# Mutations at the strand face of a CysQ-family nucleotidase: a nanobody case

A tryptophan that points outward from a β-strand is an unusual thing to find on a protein surface. It is wide, flat and largely apolar, yet its ring nitrogen can still form a hydrogen bond. The site studied here is built around such a residue. It belongs to a 3'(2'),5'-bisphosphate nucleotidase CysQ family protein from Xanthomonas, and the sequence used may be only one domain of it. The binder is a nanobody of 120 residues. All structures and all outcomes below are computed, not measured, and whether any of these designs binds in reality is unknown.

Target sequence: HAAWEQRQYWTSYWLVDPLDGTREFVKRNGEFSVNIALIHMGAPVLGVVQAPVDGRVWYAARGENAFRRDGDRDEMLHTRTPAATPLRVAASRSHRDARTAAALERMGEIDVVAQGSSLKFCRIAEGDLDVYPRFGPTSEWDTAAGQCVLHAAGGVLLAGASGKPFRYNRRDTLLNGDFIALGDPNLPWRDWLA

Starting nanobody sequence: QVQLQESGGGLVQAGGSLRLSCAASGSTFGIFAMGWYRQAPGKEREFVAGILTVGIPFYADSVKGRFTISRDNDTVYLQMNSLKPEDTAVYYCAATEFSGGSPYIPPAYWGQGTQVTVSS

Predicted structure:
């Protein structure tokens, strides 16, 4: 992939999780996604997530509404705001690191939902899930499209370290730090990530 | 392996309209987005509008509500209404294809450009 020396000067570019990995993962797991984001000045201005198995597409442009396309029909998306108990949380039911387990315990009454890939952001954008905490690295292309869709639907994706949305192609590394995705931005997420 | 041909530029008074066309030819199977960039003298090339092959249009903030992008097969159109002197630039058609090697993808193909001049 393009070296930091070249890409650090780009003002606009596409950030894409390509289709070839999707073919292999579709044979094993129908929950893979294709992610396409347009990044301008470090922020996603367009996000598209596609579920290749059934052809659903979630998309948004910054400053506009988020939509799901299902066949020939587009449905406007809204997060579940205000959130309600039990919170619906994307996390592993059986294998959790200690930080994830601690965060879940602090959330109070929750339903844990297993979901693969960037589809977690899409389900929060639909109001179907409420929270996705992630500890440990992810790649910038794992989050950019989902961030755009989630923000347009009324939620937020926040870096754990800064409490602000991720910026893209701003560092040599390709990796994001910890984050939390929320349907309801008023949830007390800082207490959970302590 | 993809060639892009723009047309439709010209001189227009502020408040006027122009329609740009971009026809793509060659090996277009890998293209997932086509769109328009512009470059004023002494400035960097900037994104204007694009459309995905799945039919989703998207726009820079400076042109939202004034410009409309559309696609008919391998031809993309940019309808530019309510033109301002700030829109004066060379407009370049661009196409972006999936890359097997990098998730960070700049546009791969560019047209020769068409001049748009908006007089006050």
């Amino acid at each position: 992939h393009a070296a930091w020396e070249q890409r650090q000067y780009w003002t606009s570019y596409w950030l894409v999780d390509p289709l070839d990995g999707t073919r292999e993962f579709v044979k094993r797991n129908g929950e893979f996604s294709v992610n396409i984001a347009l990044i301008h000045m470090g922020a996603p201005v367009l996000g598209v997530v596609q579920a290749p198995v059934d052809g659903r597409v979630w998309y948004a442009a910054r400053g506009e509404n988020a939509f799901r396309r299902d066949g020939d029909r587009d449905e406007m998306l809204h997060t579940r705001t205000p959130a309600a108990t039990p919170l619906r949380v994307a996390a592993s039911r059986s294998h959790r690191d200690a930080r994830t387990a601690a965060a879940l315990e602090r959330m109070g009454e929750i339903d844990v939902v297993a979901q693969g890939s960037s589809l977690k952001f899409c389900r929060i954008a639909e109001g179907d899930l409420d929270v996705y905490p992630r500890f440990g690295p992810t790649s910038e292309w794992d989050t950019a499209a989902g961030q755009c869709v989630l923000h347009a639907a009324g939620g937020v994706l926040l870096a754990g370290a800064s409490g602000k949305p991720f910026r893209y192609n701003r560092r040599d590394t390709l990796l994001n730090g910890d984050f939390i995705a929320l349907g309801d931005p008023n949830l007390p997420w800082r207490d959970w990530l302590a | 392996q993809v060639q892009l041909q723009e047309s439709g530029g010209g001189l227009v008074q502020a408040g006027g309209s122009l329609r740009l066309s971009c026809a793509a030819s060659g090996s277009t199977f890998g293209i997932f987005a086509m769109g328009w960039y512009r470059q004023a003298p002494g400035k960097e090339r900037e994104f204007v509008a694009g459309i995905l092959t799945v039919g989703i249009p998207f726009y820079a903030d400076s042109v939202k509500g004034r410009f409309t992008i559309s696609r008919d097969n391998d031809t993309v159109y940019l309808q530019m209404n309510s033109l301002k002197p700030e829109d004066t630039a060379v407009y370049y058609c661009a196409a972006t294809e999936f890359s097997g090697g990098s998730p960070y993808i700049p546009p791969a193909y560019w047209g020769q450009g068409t001049q748009v001049t908006v007089s006050s």

Numbering runs sequentially along each chain, so nanobody positions do not follow an antibody scheme.

The tryptophan is target W14. Around it lie the apolar strand residues V16, I36, L46 and V48. One edge of the site carries Y59 and R69, and the other carries Y13, L15, W141 and L174. In the starting model, F32 and A33 of CDR1 and L52 and F58 of CDR2 all rest against W14. T96 of CDR3 both touches it and hydrogen-bonds to it. Further along CDR3, P103 and I105 pair backbone to backbone with V16 and W14, so the loop runs along the target strand. Y104, between them, reaches Y13, L15, W141 and L174 and hydrogen-bonds to E140.

Each trial below introduces its mutations into the best design so far, called the working design.

## I56Y and F58M

The first trial changes two CDR2 residues, I56Y and F58M. The predicted change in binding is a decrease, and a large one. In the working design, I56 lies against target Y59, while F58 covers W14, L38 and L46. The model gives no trustworthy placement for either new side chain, so the contacts cannot explain the loss. One possible reason is that flexible methionine is a poorer partner than a phenylalanine ring for an aromatic, apolar surface. The starting design remains the working design.

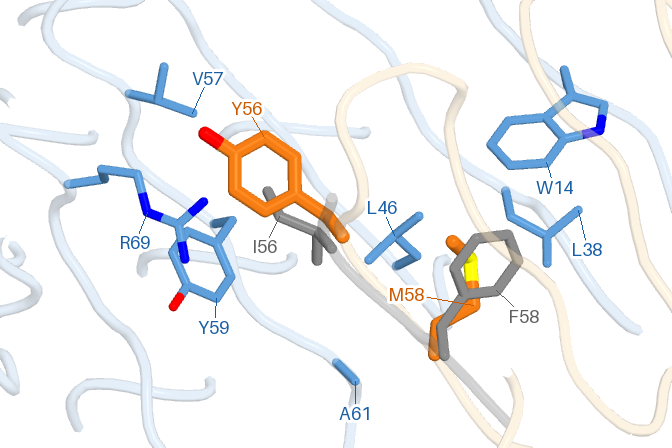
Close-up of I56Y and F58M, with the old side chains in gray, the new ones in orange and target residues including W14, L46, Y59 and R69 in blue. The close-ups each come from a single predicted structure, whose polar contacts are dashed; the text goes by what most predictions agree on, which may be fewer bonds.

## A33E and V54I

This trial pairs A33E in CDR1 with V54I in CDR2. When the two are introduced, the modelled complex with the target is weaker. A33 is a small residue resting on target W14, and V54 contributes a hydrogen bond from its own backbone to R69. Neither replacement is placed reliably. A likely contributor is the glutamate, since a negative charge is costly to bury against the apolar face of a tryptophan, but V54I is not tested separately. Neither mutation is kept.

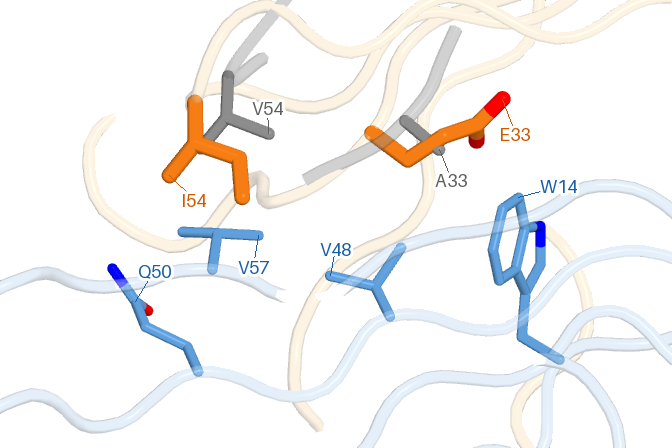
Close-up of V54I and A33E, with target residues W14, V48, Q50 and V57.

## F32M and S99D

Here F32M in CDR1 is combined with S99D in CDR3. The variant's affinity for the target is estimated to be lower than that of the working design. M32 still reaches W14, V16 and I36, the same target residues that F32 covers, and position 99 has no steady contact with the target before or after. Nearby, F98 exchanges I36 for P18. The list of contacts is thus almost unchanged; what methionine cannot supply is an aromatic ring, which may matter beside W14. The working design stays as it was.

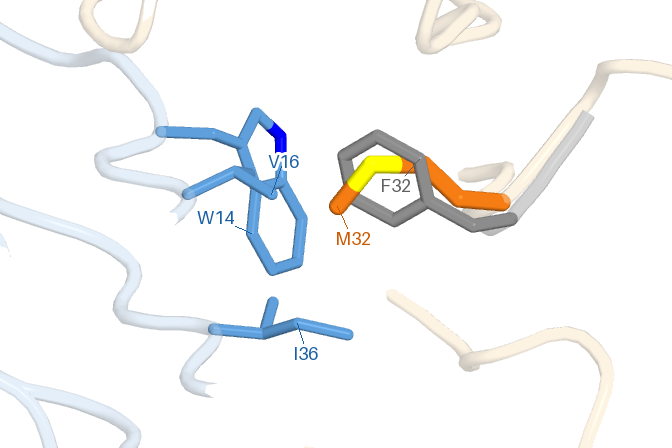
Close-up of F32M, with target residues W14, V16 and I36.

## A33F and P103S

A33F enlarges the CDR1 residue facing W14, and P103S alters CDR3. The variant's affinity is predicted to rise far above that of the working design. F33 keeps the contact with W14 but brings a full ring to it, and this larger aromatic surface is the probable source of the gain. S103 preserves the backbone pairing with V16 and gives up the proline's contact with W141.

The surroundings shift as well. I56 now reaches R69, and S102 hydrogen-bonds to D17. Against that, V54 loses its backbone hydrogen bond to R69, L52 leaves L46, F58 leaves L38, and the binder's D61 comes near the like-charged E64 of the target. Both mutations are carried forward.

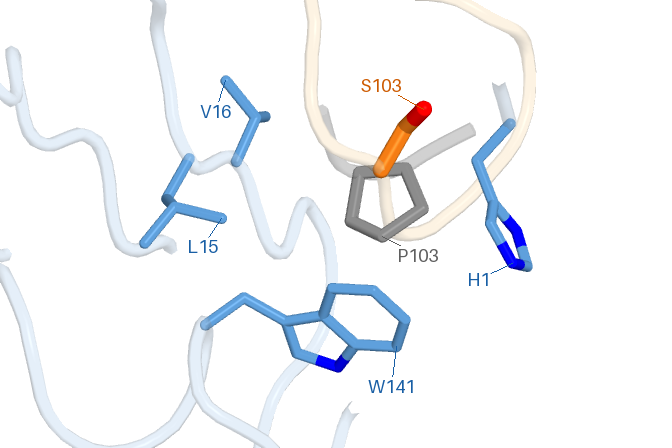
Close-up of P103S, with target residues H1, L15, V16 and W141.

## T96D and S102T

Both mutations of this trial, T96D and S102T, fall in CDR3. Due to them, the interaction is predicted to be severely undermined. T96 touches W14 and hydrogen-bonds to it; S102 hydrogen-bonds to D17 and also lies against W141. The modelled position of the variant is too uncertain to read contacts from. S102T retains a hydroxyl, whereas T96D puts a charge where a small neutral side chain meets W14, so the aspartate is the likelier cause, though this remains an inference. The working design keeps T96 and S102.

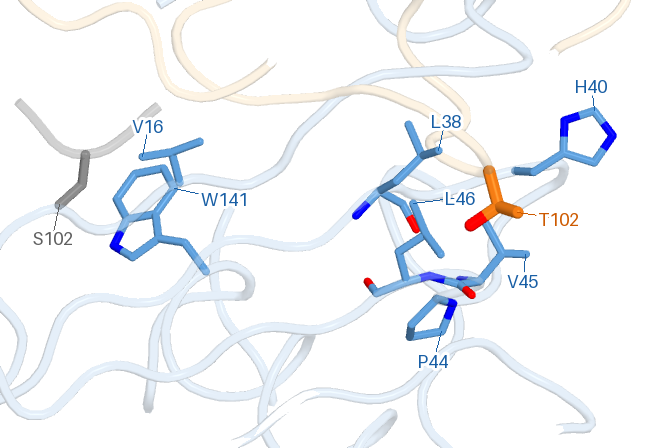
Close-up of S102T, with the variant laid onto the earlier design's pose and target residues including V16, L46 and W141.

## F33I and I105V

F33I replaces the CDR1 ring with a branched aliphatic side chain, and I105V shortens a CDR3 residue by one carbon. The predicted change in binding is a large decrease. I33 still touches W14, and V105 keeps both its contact with V16 and its backbone pairing with W14. Elsewhere L52 loses W14 and I56 loses R69, while F47 gains L38 and the backbone of S102 gains a hydrogen bond to H1. The loss of aromatic surface at position 33 is a plausible reason, since the change at 105 is so small. F33 and I105 stay.

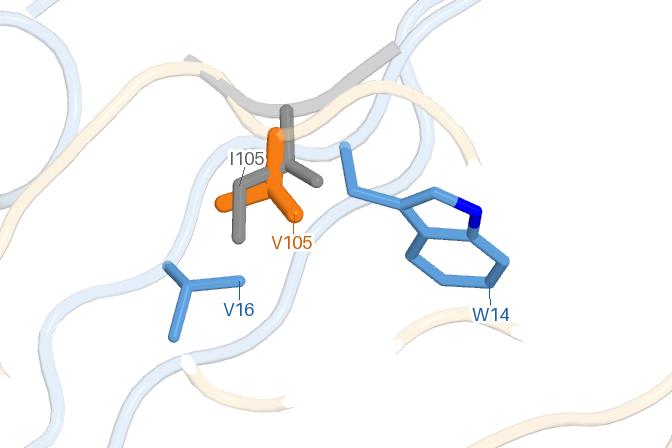
Close-up of I105V, with target residues W14 and V16.

## F32W and Y104F

F32W widens the CDR1 aromatic, and Y104F removes a hydroxyl from CDR3. When they are introduced together, the modelled complex with the target is much weaker. W32 still covers W14, V16 and I36. F104 loses the hydrogen bond to E140 and the contacts with E140 and W141, but gains W10.

The wider changes are mixed. Y37 and E44 gain hydrogen bonds to W14 and T11, and F47 reaches L38. L52 and T96, however, no longer rest on W14, and I105 loses its backbone pairing with that residue. The bulk of tryptophan may disturb a closely fitted region, but the pair cannot be separated. Neither mutation is adopted.

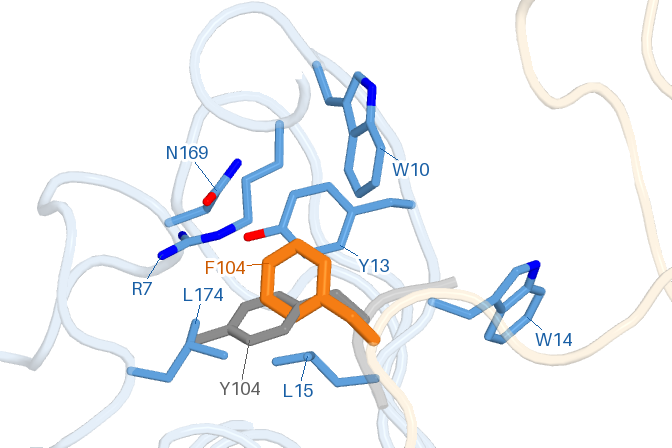
Close-up of Y104F, with target residues including R7, W10, Y13, L15 and L174.

## V54S and G101N

This trial makes two positions more polar: V54S in CDR2 and G101N in CDR3. The variant's affinity is estimated to be close to that of the working design. V54 rests on target V57; S54 has only slight contact with Q50 and R69 instead. Position 101 grazes V16 and P18 both before and after. Both sites seem to lie at the margin of the interface, where a modest change in polarity costs little. With no predicted gain, the working design is retained.

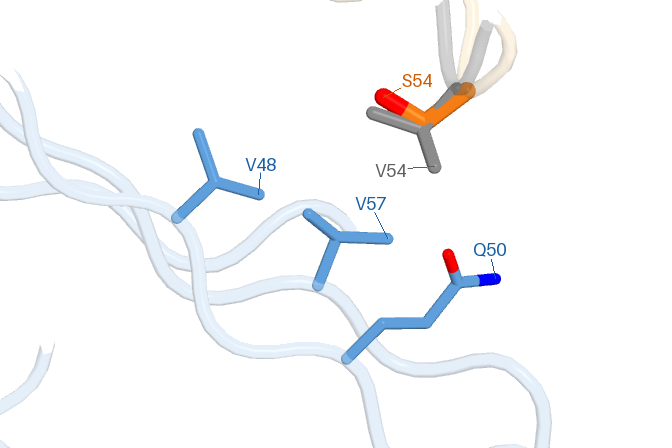
Close-up of V54S, with target residues V48, Q50 and V57.

## V54E and F58V

Two CDR2 residues change here, V54E and F58V. The variant's affinity is predicted to sink below that of the working design. E54 actually gains contacts: it hydrogen-bonds to Q50, lies against Q50 and V57, and its backbone hydrogen-bonds to R69. F58, by contrast, covers L46, V48 and A61, of which V58 retains only L46. The smaller side chain at 58 therefore probably accounts for much of the loss, although a cost from the new charge at 54 cannot be excluded. V54 and F58 are kept.

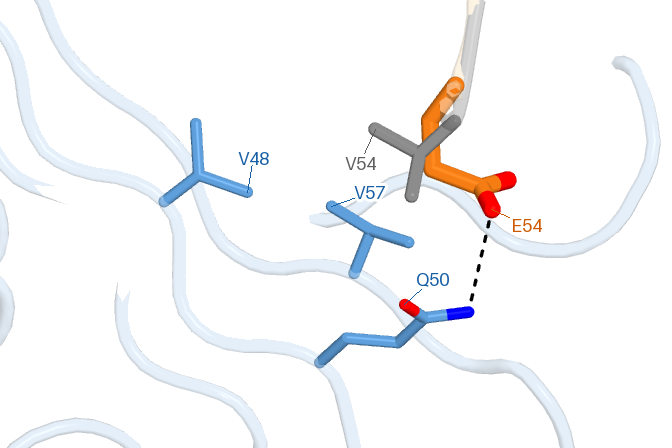
Close-up of V54E, with target residues V48, Q50 and V57.

## V54A and S103P

V54A trims CDR2, and S103P restores the proline of the starting design. Due to these mutations, the interaction is predicted to be essentially undisturbed. A54 still touches V57. P103 keeps the backbone pairing with V16 and regains W141, but S102 loses its hydrogen bond to D17 and its contacts with D17 and W141. These exchanges may simply balance. The result also suggests that F33, rather than S103, carries most of the earlier gain, unless V54A hides a cost of the proline. The working design does not change.

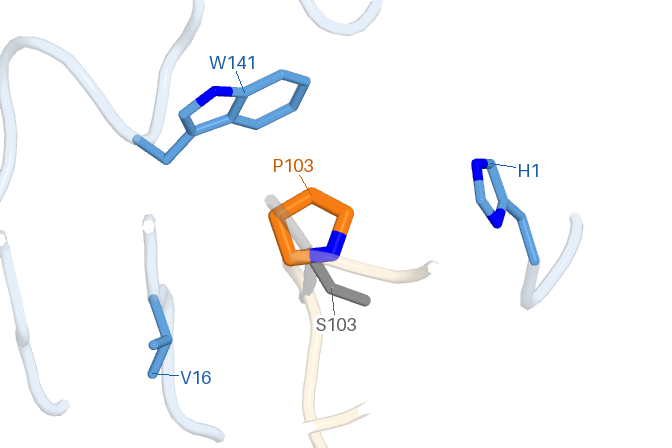
Close-up of S103P, with target residues H1, V16 and W141.

## I56Y and S102K

I56Y returns in a new context, now beside S102K. The predicted change in binding is a decrease. I56 covers V57, Y59 and R69; Y56 keeps only Y59. K102 looks favorable on paper, with a salt bridge to D17, a hydrogen bond to the backbone of L19, and continued contact with D17 and W141. Those additions do not offset the loss in the model. The reduced coverage at 56 offers a reasonable explanation, though a long, mobile lysine may carry costs of its own. I56 and S102 remain.

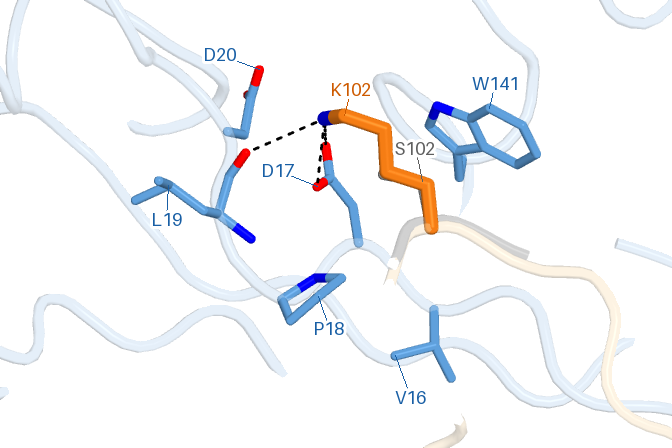
Close-up of S102K, with target residues including V16, D17, L19 and W141.

## L52G and G55L

This trial in effect moves a leucine along CDR2: L52G removes one and G55L adds one. When both are introduced, the modelled complex is weaker. L52 rests on W14 and V48, whereas G52 has no lasting contact with the target. L55 only brushes R69, as G55 does. The simplest reading is that apolar cover is lost from W14 and not recovered at position 55. L52 and G55 stay in place.

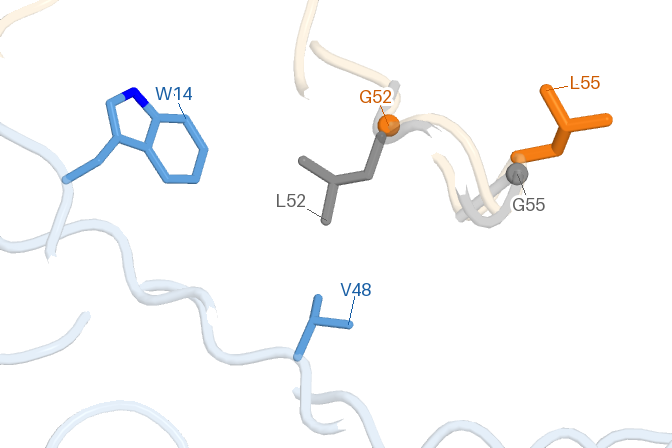
Close-up of L52G and G55L, with target residues W14 and V48.

## F33N and Y104F

F33N puts a polar amide opposite W14, and Y104F appears again with a different partner. The variant's affinity is estimated to be far lower than that of the working design. N33 still touches W14. F104 behaves as before, losing E140 and W141 and gaining W10. L52 gains I36, F58 gains L38 and F98 gains P18, and D61 moves away from E64, so several contacts improve while the prediction worsens. Asparagine's small, polar side chain is probably a poor substitute for a ring against tryptophan, but Y104F may contribute. Both mutations are dropped.

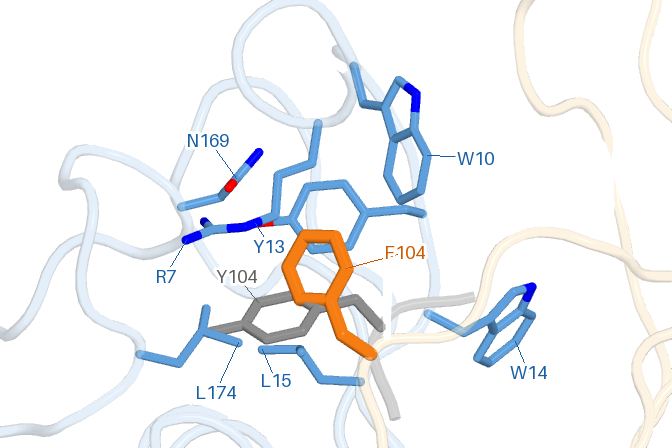
Close-up of Y104F, with target residues including R7, W10, Y13, L15 and L174.

## F32P and G101D

F32P removes the CDR1 ring, and G101D adds a charge to CDR3. The variant's affinity is predicted to sink far below that of the working design. F32 covers W14, V16 and I36, while P32 makes only faint contact with I36. D101 skims V16 and P18 much as G101 does. The lost aromatic cover at position 32 is the most visible change and the likely main cause. F32 and G101 are retained.

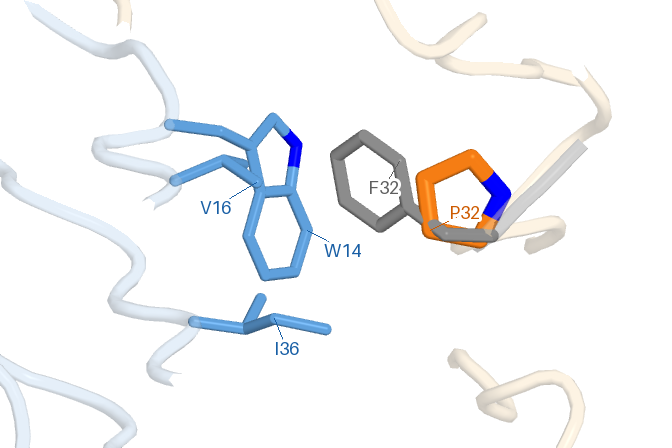
Close-up of F32P, with target residues W14, V16 and I36.

## T53I and Y104L

T53I makes a CDR2 residue apolar, and Y104L replaces the CDR3 tyrosine with an aliphatic side chain. Due to these mutations, the interaction is predicted to be reinforced. Position 53 has no steady contact with the target in either form. L104 gives up R7 and E140, including the hydrogen bond to E140, but keeps Y13, L15, W141, N169 and L174. Leucine may suit this mostly apolar pocket without a polar group to accommodate, though the contacts do not show how much T53I adds. Both mutations enter the working design.

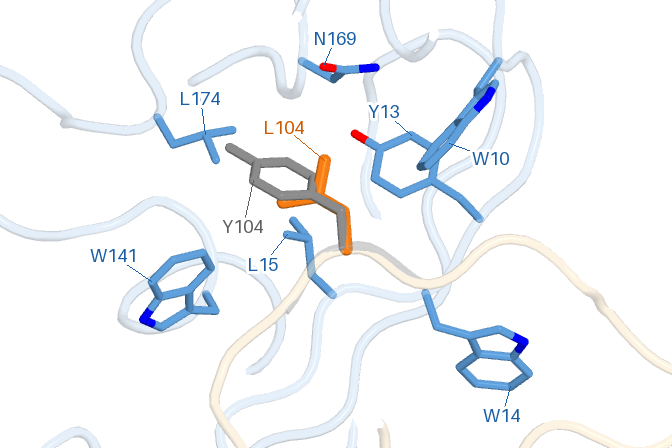
Close-up of Y104L, with target residues including Y13, L15, W141, N169 and L174.

## V54A and G101I

V54A is tried again, this time with G101I in CDR3. The predicted change in binding is an increase. A54 has weaker contact than V54, only grazing Q50, V57 and R69. I101 lightly touches H1, V16 and P18. The clearer change is next door: I53, carried in from the previous trial, now lies against I36, V48 and Q50. This added apolar contact is a plausible source of the gain, but the share owed to each mutation is unresolved. Both are carried forward.

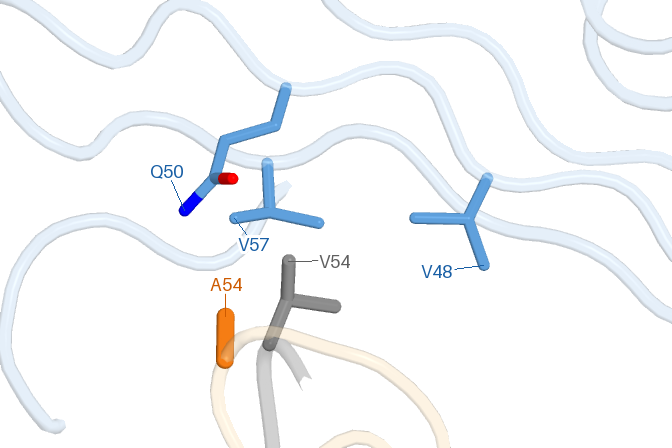
Close-up of V54A, with target residues V48, Q50 and V57.

## G30S and S99G

G30S in CDR1 and S99G in CDR3 both alter residues that have no steady contact with the target. When they are introduced, the modelled complex is nonetheless much weaker. Neither new residue touches the target, but I53 loses V48 and Q50, and F98 loses I36. Changes in loop flexibility could be responsible, as glycine is the most flexible residue; the contacts alone do not establish it. The working design keeps G30 and S99.

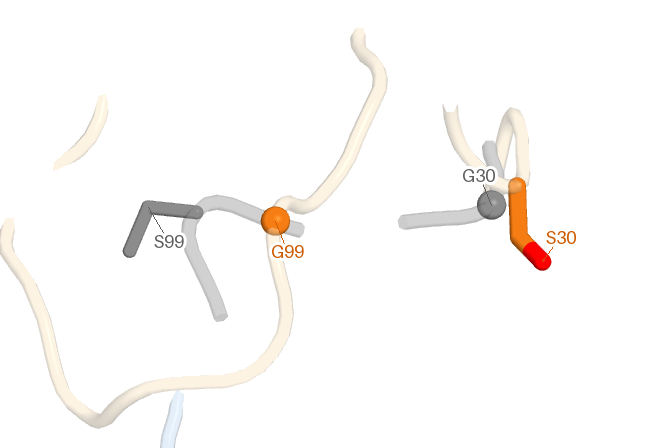
Close-up of G30S and S99G, where no target residue is close enough to be drawn.

## G30S and T96D

The last trial joins G30S to T96D. The variant's affinity is estimated to be far lower than that of the working design. T96 hydrogen-bonds to W14 and rests on it, while G30 has no steady contact. The model does not settle on a dependable pose, so the fate of these contacts is unknown. A charge set against W14 is again a likely problem, but G30S also accompanies the previous large loss and cannot be cleared. Neither mutation is accepted.

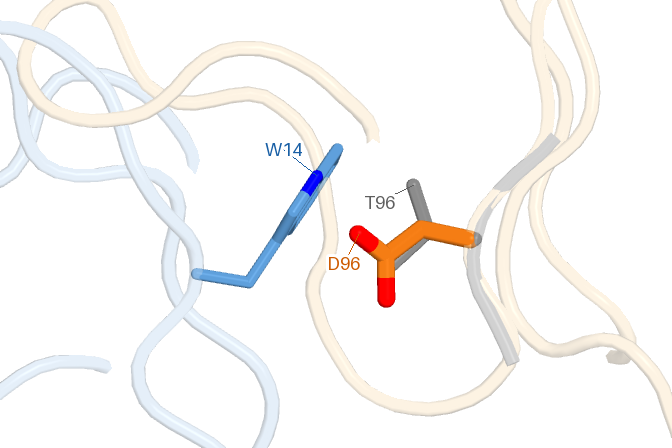
Close-up of T96D, with the variant laid onto the earlier design's pose and target residue W14.

## The final design

The best design overall is the one reached with V54A and G101I. Relative to the start it carries A33F, T53I, V54A, G101I, P103S and Y104L, and its predicted affinity is far higher.

Final nanobody sequence: QVQLQESGGGLVQAGGSLRLSCAASGSTFGIFFMGWYRQAPGKEREFVAGILIAGIPFYADSVKGRFTISRDNDTVYLQMNSLKPEDTAVYYCAATEFSGISSLIPPAYWGQGTQVTVSS

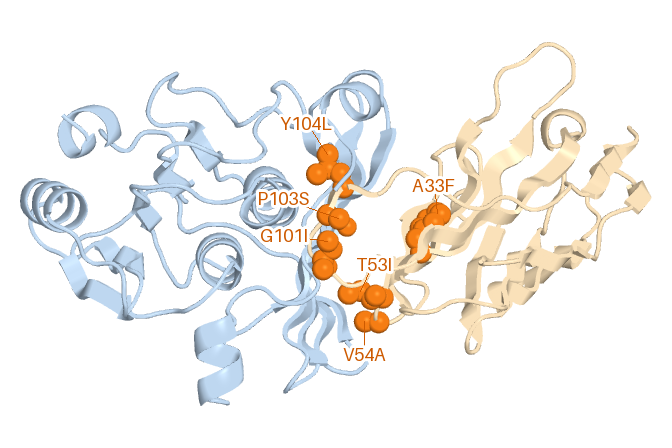
The whole final complex, with the target in pale blue, the binder in pale orange and the side chains that differ from the start as orange spheres.

## What this target wants from a binder

The predictions favor a binder that surrounds W14 with apolar and aromatic side chains. Phenylalanine is the best residue tried at both 32 and 33. At 33, alanine, isoleucine, asparagine and glutamate all appear in weaker designs; at 32, methionine, tryptophan and proline do. Several of these variants still touch W14, so contact alone is not enough. L52 should stay large and apolar, and T96 should stay small and neutral, since aspartate there accompanies a large predicted loss in both attempts.

Beyond W14, CDR2 needs apolar cover. Phenylalanine at 58 is preferred to methionine or valine, and isoleucine at 56 to tyrosine, although each comparison includes a second mutation. Isoleucine at 53 is promising once it reaches I36, V48 and Q50. Position 54 tolerates serine or alanine, while glutamate and isoleucine occur only in weaker variants.

In CDR3, the backbone pairing of positions 103 and 105 with V16 and W14 is worth preserving. Serine and proline seem nearly interchangeable at 103. Leucine at 104 suits the pocket formed by Y13, L15, W141 and L174, while the tyrosine's hydrogen bond to E140 appears dispensable. S102 is best left alone, because even a lysine that forms a salt bridge with D17 brings no predicted benefit in its pairing.

What to avoid, then, is charge against W14, loss of aromatic surface at 32 and 33, and the assumption that a new hydrogen bond or salt bridge must help. Residues remote from the target, such as G30 and S99, also deserve caution: changing them together is predicted to be costly, for reasons the contacts only partly reveal.